This is a talk about a minibinder aimed at a UspA domain-containing protein from Alicyclobacillus.

Target sequence: MYQRFLVPIDGSDHSIHAVKTAITLIHNLKASVSVTLLHINHTPPMMDNYDVTIDIEDEVEREGHEVVHSVAEKLRDAGIRCEVITRKGDPAHQICEIANNGHYDMVIMGSRGLGRVSELVLGSVSRHVVQHVNCPVIITK
Starting binder sequence: DILIEEIRLGGVRFIIELIPFYDEDDPDNTLWYSFEATYEGDNLKVFIRFIDGLYQLSVDFNGIPPSLFLKADDIKDAVRKALKIFFELEDN

Predicted structure:
């Protein structure tokens, strides 16, 4: 029986670090784990030239797909079953909606926490997620 | 004051010693507890507090240092849930 982990990614260094932590944790567990990589596309700012804005969105989406594929390959190379889903919109709300409706056992996501016991500093997305998802949440440094 | 909690999971009995401390650098000046446990070669060390309606756990699981956030009824329940997660044990 698989446990199901949701791992949001946006291509940043902290989201890539969260995937590395997820791999290490899963290898220390006895249960089989299936990972859902959740990629959320940001809408770029409007520009004076609307046609230029559309070209930028296409390039950002293409680069995002390449990063997600690279991450998915890292998981599969580590022997971890994974799937990829993509959404648009506000990251905090999308993560909570998918986690709460999708029967996930865990959410794993990154943060810019600094090193002391009391000094985990949650970003606005992480803070919203820990408060509103129904399953346990791991925040990586 | 040290708290001692007996937790039974999957036929295993844990005696957990929760050692209180304050971190002088904690801007919230909250009470933390420290505990550790071992099971079948796995090692779990935890600093745990209650803040903003959630238990926040600074974890060392076999050297892996995640922070874990979970909802629990009290600190004994939070410890039980941590043991269930990392040692993969079931309720009795």
């Amino acid at each position: 029986m698989y446990q199901r982990f949701l791992v949001p990614i946006d291509g940043s260094d902290h989201s890539i670090h969260a995937v590395k932590t997820a791999i290490t944790l899963i290898h220390n567990l006895k249960a089989s784990v299936s990972v859902t990589l959740l990629h959320i596309n940001h809408t770029p700012p409007m520009m004076d030239n609307y046609d230029v804005t559309i070209d930028i969105e296409d390039e950002v989406e293409r680069e995002g797909h390449e990063v997600v594929h690279s991450v998915a390959e890292k998981l599969r190379d580590a022997g971890i079953r994974c799937e990829v889903i993509t959404r648009k919109g506000d990251p905090a709300h999308q993560i909570c909606e998918i986690a709460n409706n999708g029967h996930y056992d865990m959410v794993i996501m990154g943060s810019r926490g600094l090193g002391r016991v009391s000094e985990l500093v949650l970003g606005s997305v992480s803070r919203h997620v820990v408060q509103h998802v129904n399953c346990p949440v791991i925040i990586t440094k | 004051d040290i708290l001692i909690e007996e937790i039974r999971l999957g036929g295993v009995r844990f005696i957990i010693e929760l050692i209180p401390f304050y971190d002088e650098d904690d801007p919230d000046n909250t009470l933390w507890y420290s505990f550790e446990a071992t099971y079948e070669g796995d090692n779990l060390k935890v600093f745990i507090r209650f803040i903003d309606g959630l238990y926040q756990l600074s974890v060392d699981f076999n050297g892996i240092p995640p922070s874990l956030f979970l909802k629990a009824d009290d600190i004994k329940d939070a410890v039980r849930k941590a043991l269930k997660i990392f040692f993969e044990l079931e309720d009795n």

Nothing here has been tested at the bench: the structures are modelled, and every effect on binding is a model's prediction.

## Pro65Glu

Mutant: Pro65Glu; predicted classification: affinity-enhancing. The gain is a plain one, and the mutation is carried forward into the working design. Residue 65 of the binder lies in strand 6, an edge that runs alongside the target. The puzzle is that neither the old proline nor the new glutamate holds a steady contact with the target in this model. We swap a rigid, uncharged residue for a flexible, negatively charged one, but the contacts don't tell us why that helps.

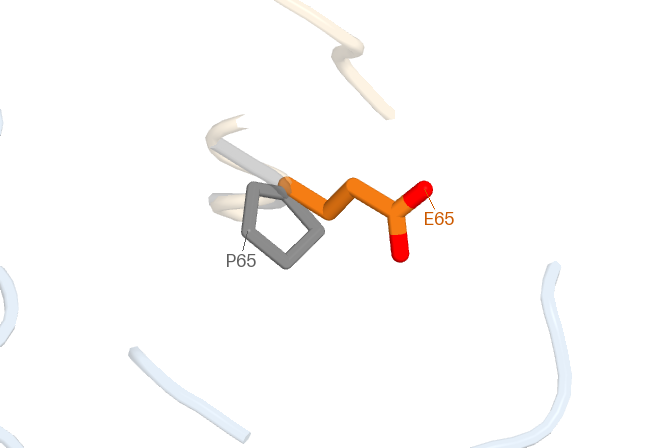
Close-up of Pro65Glu, with the old side chain in gray and the new one in orange; target residues would be blue, but none is close enough to be drawn. Each close-up shows one of several predicted models, with close polar atoms joined by dashes; the text follows the consensus of the predictions, so the two can differ.

## Ile51Leu

With Ile51Leu applied, binding to the target is presumably maintained. The working design stays as it is. Binder residue 51 sits in strand 4, and neither isoleucine nor leucine makes a steady contact with the target. The two side chains are equally greasy and the same size, differing only in shape, so a quiet result is probably what such a swap should give.

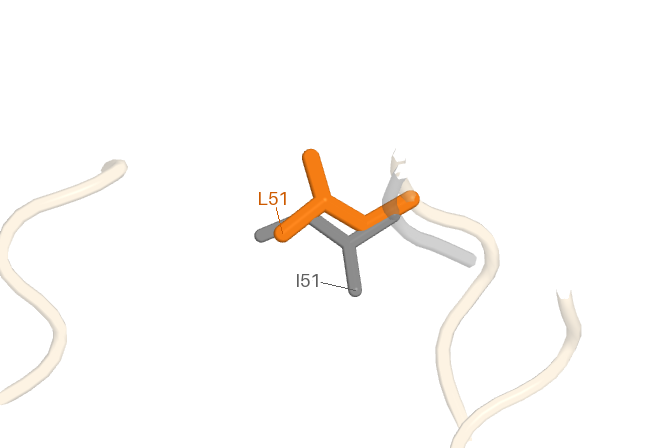
Close-up of Ile51Leu, with no target residue close enough to be drawn.

## Asp25Tyr

For Asp25Tyr, the model expects binding to hold, and we don't carry the mutation forward. Binder residue 25 is in a loop. The aspartate only grazes the target's Arg116 and Ser118; the tyrosine settles against Arg116 more firmly. A large aromatic ring offers more surface than a small acid, but it also gives up the negative charge facing an arginine. Perhaps the two effects cancel.

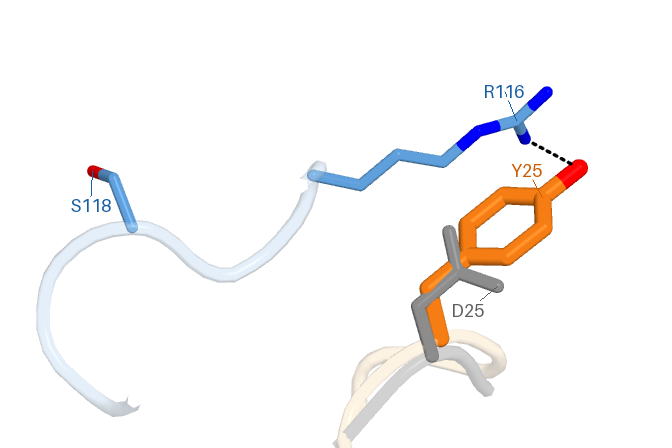
Close-up of Asp25Tyr, with the target's Arg116 and Ser118.

## Gln56Asp

The thing to know about Gln56Asp is that it is predicted to leave the interaction with the target alone. The working design is unchanged. In strand 5 of the binder, Gln56 lightly touches the target's Leu120, and the shorter aspartate loses even that. A polar side chain probably gains little from a greasy leucine, so there is not much to lose.

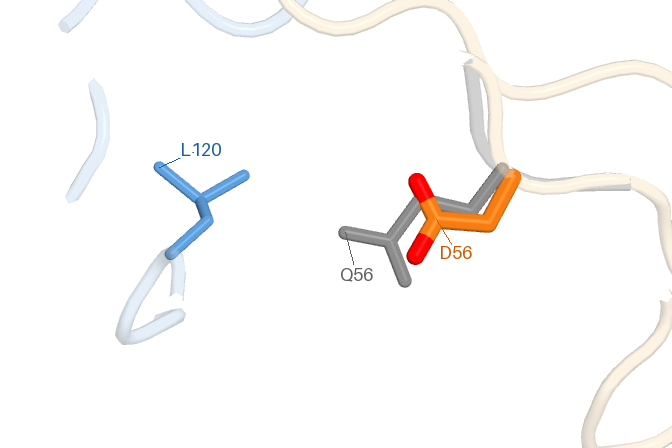
Close-up of Gln56Asp, with the target's Leu120.

## Phe86Met

Mutant: Phe86Met; predicted classification: affinity-reducing, and by a large margin. The mutation is dropped. Phe86 is on the binder's helix 1, where its ring packs against the target's Leu25. Methionine is also hydrophobic, yet it makes only glancing contact with Leu25 and Leu29. So greasiness alone doesn't seem to be enough here; the likely loss is the broad, flat surface of the aromatic ring.

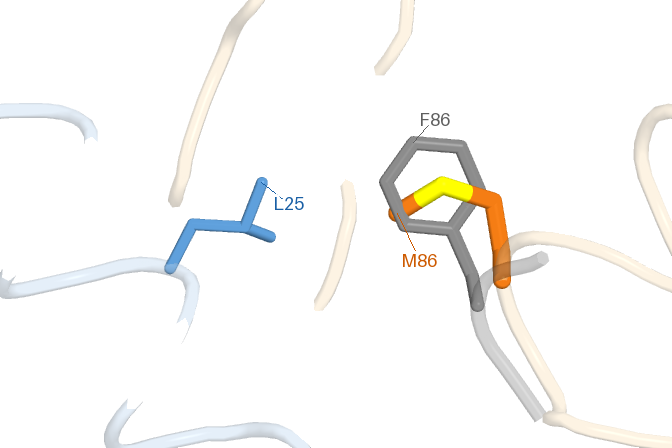
Close-up of Phe86Met, with the target's Leu25.

## Ser58Gln

With Ser58Gln applied, binding to the target is presumably maintained, and the working design stands. Binder residue 58, in strand 5, lightly touches the target's Val117 as serine and does just the same as glutamine. The new side chain is longer but still polar, so it probably finds nothing more to gain from a hydrophobic valine.

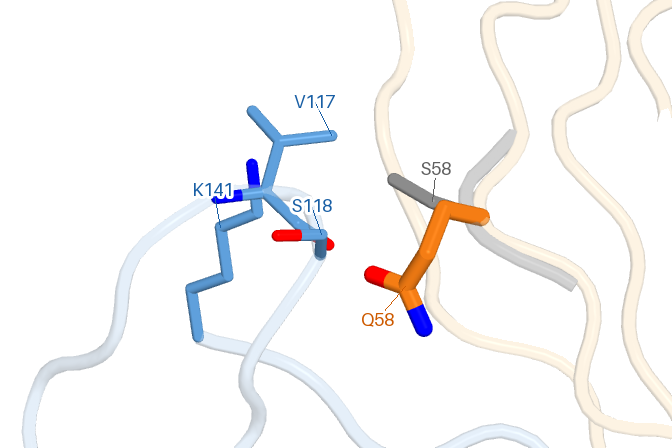
Close-up of Ser58Gln, with the target's Val117, Ser118 and Lys141.

## Ile64Val

For Ile64Val, the model expects binding to hold; the mutation is not kept. Ile64 is in the binder's strand 6 and packs against Thr21's neighbor along the target helix, Thr24, and also against Asn28. Valine, one carbon smaller, keeps Thr24 and lets go of Asn28. What remains is still a branched, hydrophobic side chain, which may be why the trimming costs nothing noticeable.

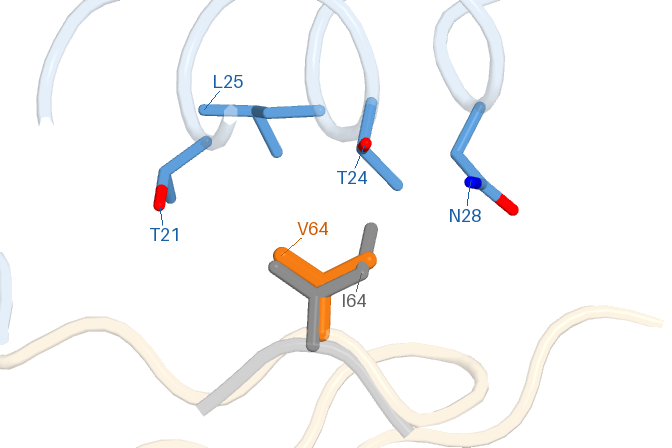
Close-up of Ile64Val, with the target's Thr21, Thr24, Leu25 and Asn28.

## Phe87Glu

The thing to know about Phe87Glu is that it is predicted to weaken the interaction with the target, and severely. We leave it behind. Phe87, on the binder's helix 1, does little more than brush the target's Lys30, and the glutamate has no steady contact at all.

The damage shows elsewhere, because the whole pose shifts. The binder's Ile64 comes off Asn28, Phe86 comes off Leu25, and Glu88 comes off Leu29. In exchange, the binder's Asp52 forms a salt bridge with the target's Arg127, but Asp25 ends up against Glu119, negative beside negative. The likely lesson is that a charge is a poor substitute for a greasy ring at this position, even though the ring hardly touches the target.

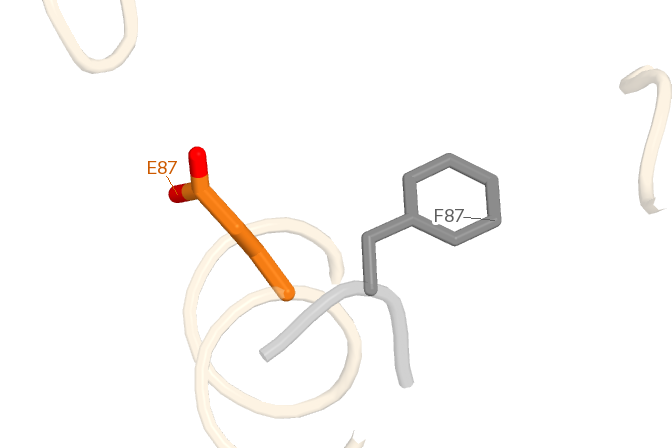
Close-up of Phe87Glu, with no target residue close enough to be drawn.

## Pro66Phe

Mutant: Pro66Phe; predicted classification: affinity-enhancing. It is a plain improvement, and the mutation joins Pro65Glu in the working design. Residue 66 is in the binder's strand 6, and both the proline and the phenylalanine pack against the target's Ile138. The partner is the same, but the new side chain is a larger, aromatic one, which probably covers more of that hydrophobic surface. The gain comes despite the loss of a hydrogen bond from the backbone of the binder's Asp52 to the target's Gln131.

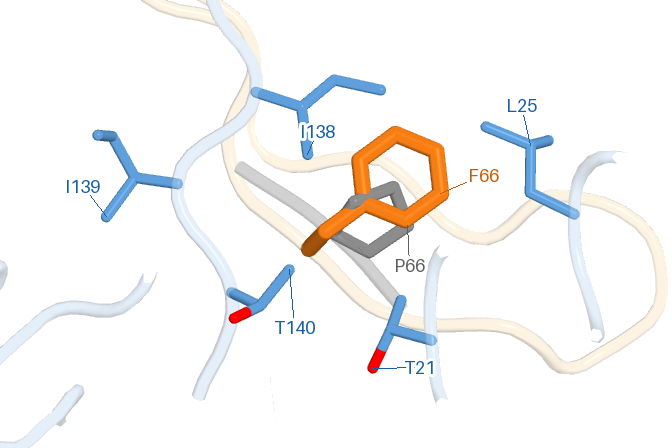
Close-up of Pro66Phe, with the target's Leu25, Thr21, Ile138, Ile139 and Thr140.

## Asp25Arg

With Asp25Arg applied, binding to the target is presumably maintained, so the working design doesn't move. We are back at the binder loop where tyrosine was tried. Now the aspartate only skims the target's Ser118 and Glu119, while the arginine packs against Glu119. Opposite charges should suit each other, yet no benefit is predicted. With acid, aromatic and base all ranking alike, this position seems tolerant.

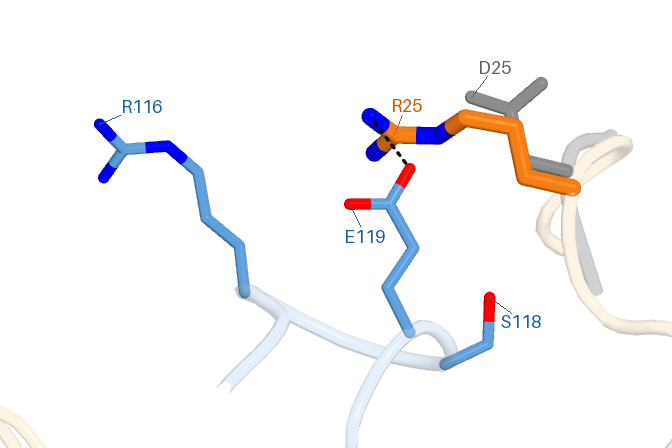
Close-up of Asp25Arg, with the target's Arg116, Ser118 and Glu119.

## Arg49Lys

For Arg49Lys, the model expects binding to hold, and the mutation is set aside. Binder residue 49 is in strand 4, without a steady target contact before or after. The positive charge is preserved, which fits a quiet outcome. Elsewhere, the binder's Leu70 loses its packing on the target's Pro136, with no visible penalty.

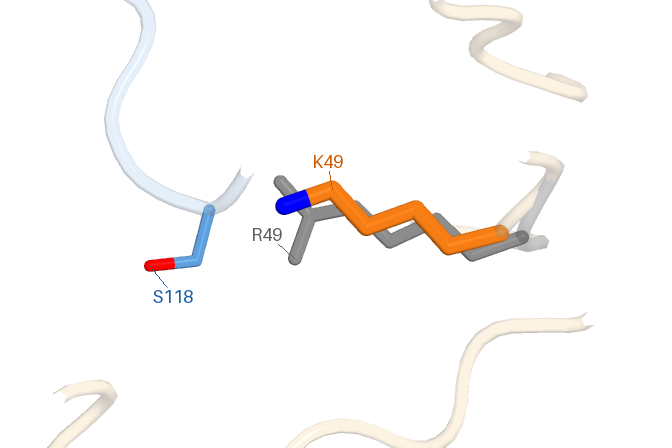
Close-up of Arg49Lys, with the target's Ser118.

## Lys71Gln

The thing to know about Lys71Gln is that it is predicted to leave the interaction with the target alone. The working design carries on as before. In its loop, the binder's Lys71 lightly touches the target's Gln131, Val133 and Asn134; glutamine keeps the last two. The backbone of Asp52 regains its hydrogen bond to Gln131, but that brings no predicted gain. Losing the positive charge seems not to matter, presumably because none of these neighbors is charged.

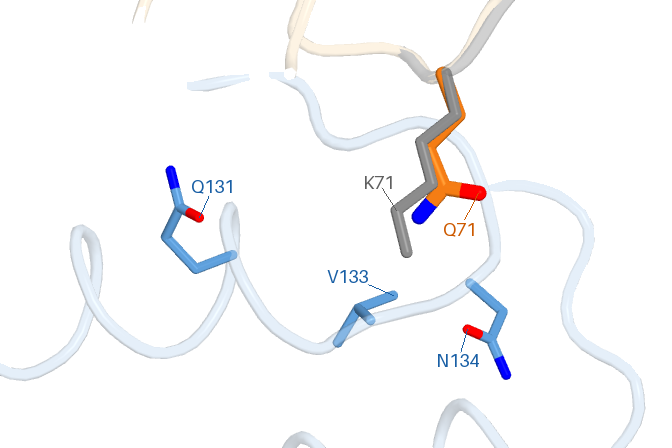
Close-up of Lys71Gln, with the target's Gln131, Val133 and Asn134.

## Glu88Gly

Mutant: Glu88Gly; predicted classification: affinity-neutral. It is not adopted. This one is surprising, because Glu88 looks busy: from its loop in the binder it packs on the target's Met1, Leu29 and Lys30, and its side chain hydrogen-bonds to the backbone of Lys30 and Ala31. Glycine has no side chain to do any of this and merely grazes Met1.

Other contacts shift in partial compensation, perhaps. The binder's Phe66 reaches Leu25, Ile85 reaches Met106, and the salt bridge to Lys30 passes from the binder's Glu40 to its Asp42.

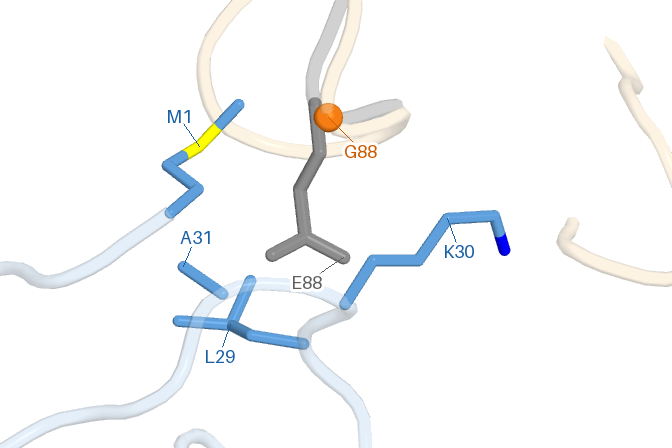
Close-up of Glu88Gly, with the target's Met1, Leu29, Lys30 and Ala31.

## Glu88Ser

With Glu88Ser applied, binding to the target is presumably maintained, and again the working design stays put. Serine is small but polar, and it keeps the hydrogen bonding to the backbone of the target's Lys30 and Ala31 while losing the packing on Met1 and Leu29. The Lys30 salt bridge again moves from Glu40 to Asp42. Since glycine, which can't make that side-chain hydrogen bond, ranks no differently, the bond looks dispensable.

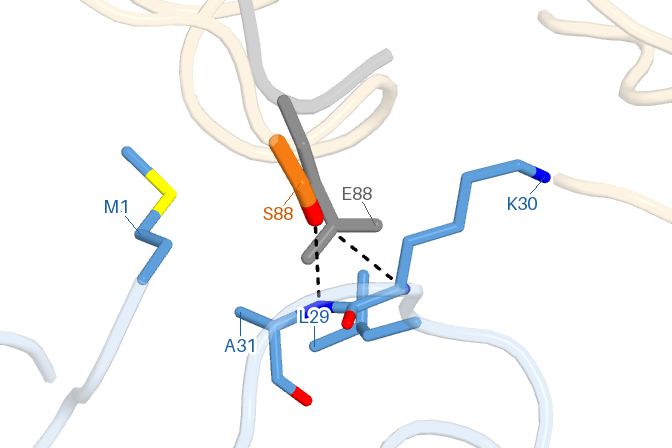
Close-up of Glu88Ser, with the target's Met1, Leu29, Lys30 and Ala31.

## Phe47Glu

For Phe47Glu, the model expects binding to hold; the mutation is not carried forward. Binder residue 47, in strand 4, has no steady target contact as phenylalanine or as glutamate. Here a greasy ring gives way to a charge without predicted harm, quite unlike position 87. Probably this side chain is not relied on by the interface.

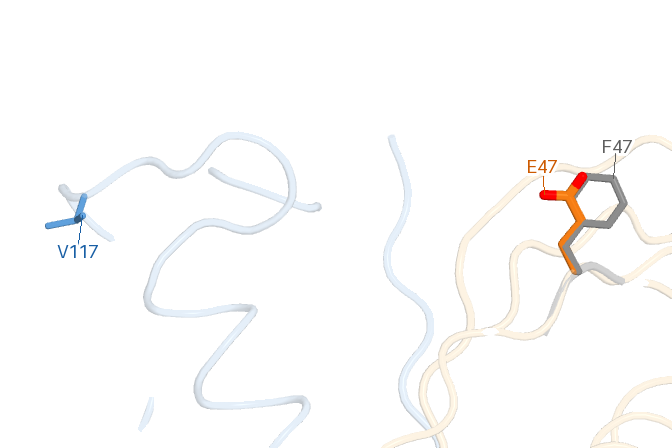
Close-up of Phe47Glu, with the target's Val117.

## Trp32Asn

The thing to know about Trp32Asn is that it is predicted to leave the interaction with the target alone. We keep the tryptophan. It sits in the binder's strand 3 and, like the asparagine, makes no steady target contact. Big and aromatic becomes small and polar, and the prediction barely notices: size presumably counts only where it meets the target or supports something that does.

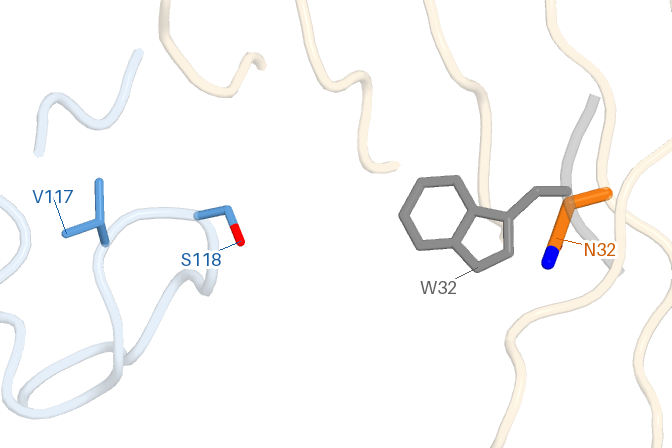
Close-up of Trp32Asn, with the target's Val117 and Ser118.

## Phe69Leu

Mutant: Phe69Leu; predicted classification: affinity-neutral. The working design keeps its phenylalanine. In the binder's strand 6, Phe69 packs on the target's Leu120, Val130 and Ile139, and its backbone pairs with that of Val137. Leucine keeps only Val130 from the packing, but the backbone pairing survives. A smaller hydrophobic side chain is probably sufficient here.

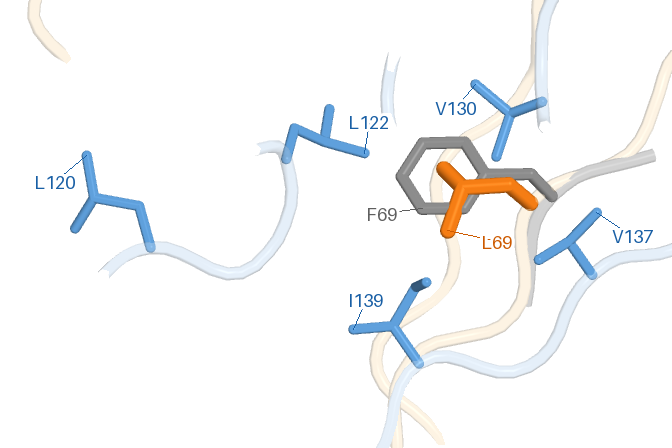
Close-up of Phe69Leu, with the target's Leu120, Leu122, Val130, Val137 and Ile139.

## What this target wants

The best design is the start plus Pro65Glu and Pro66Phe, and its predicted binding is far better than the start's.

Final binder sequence: DILIEEIRLGGVRFIIELIPFYDEDDPDNTLWYSFEATYEGDNLKVFIRFIDGLYQLSVDFNGIEFSLFLKADDIKDAVRKALKIFFELEDN

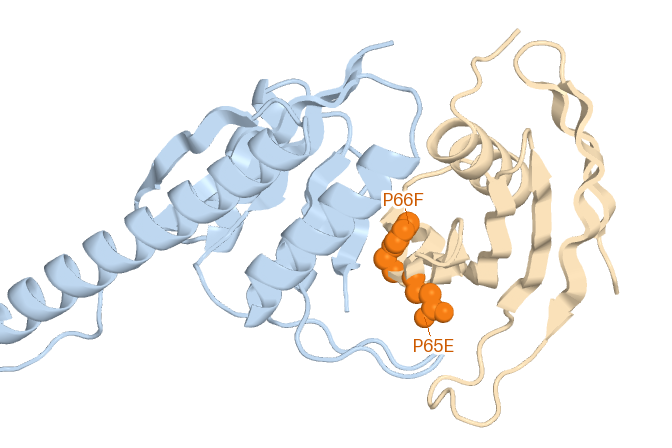
The whole final complex, with the target in pale blue, the binder in pale orange, and the side chains that differ from the start as orange spheres.

The predictions favor a binder that lays a strand beside the target's Val137 to Ile139 stretch and presses hydrophobic side chains around it. At position 66, a large aromatic is preferred to proline against Ile138. At 65, glutamate is preferred to proline; in the final model it forms a salt bridge with Lys141, a plausible reason for its gain, though that contact was absent when the mutation first appeared.

Against the target's Leu25, position 86 wants phenylalanine, not methionine. Position 87 should stay hydrophobic, or at least not become glutamate. Positions 64 and 69 need something hydrophobic, but valine and leucine appear to do. Phe61 and Asn62, which also meet the target helix, were never varied, so their importance is open.

Contact counts alone mislead: Glu88 can lose its contacts at no predicted cost, while Phe87, with almost none, can't be replaced by a charge.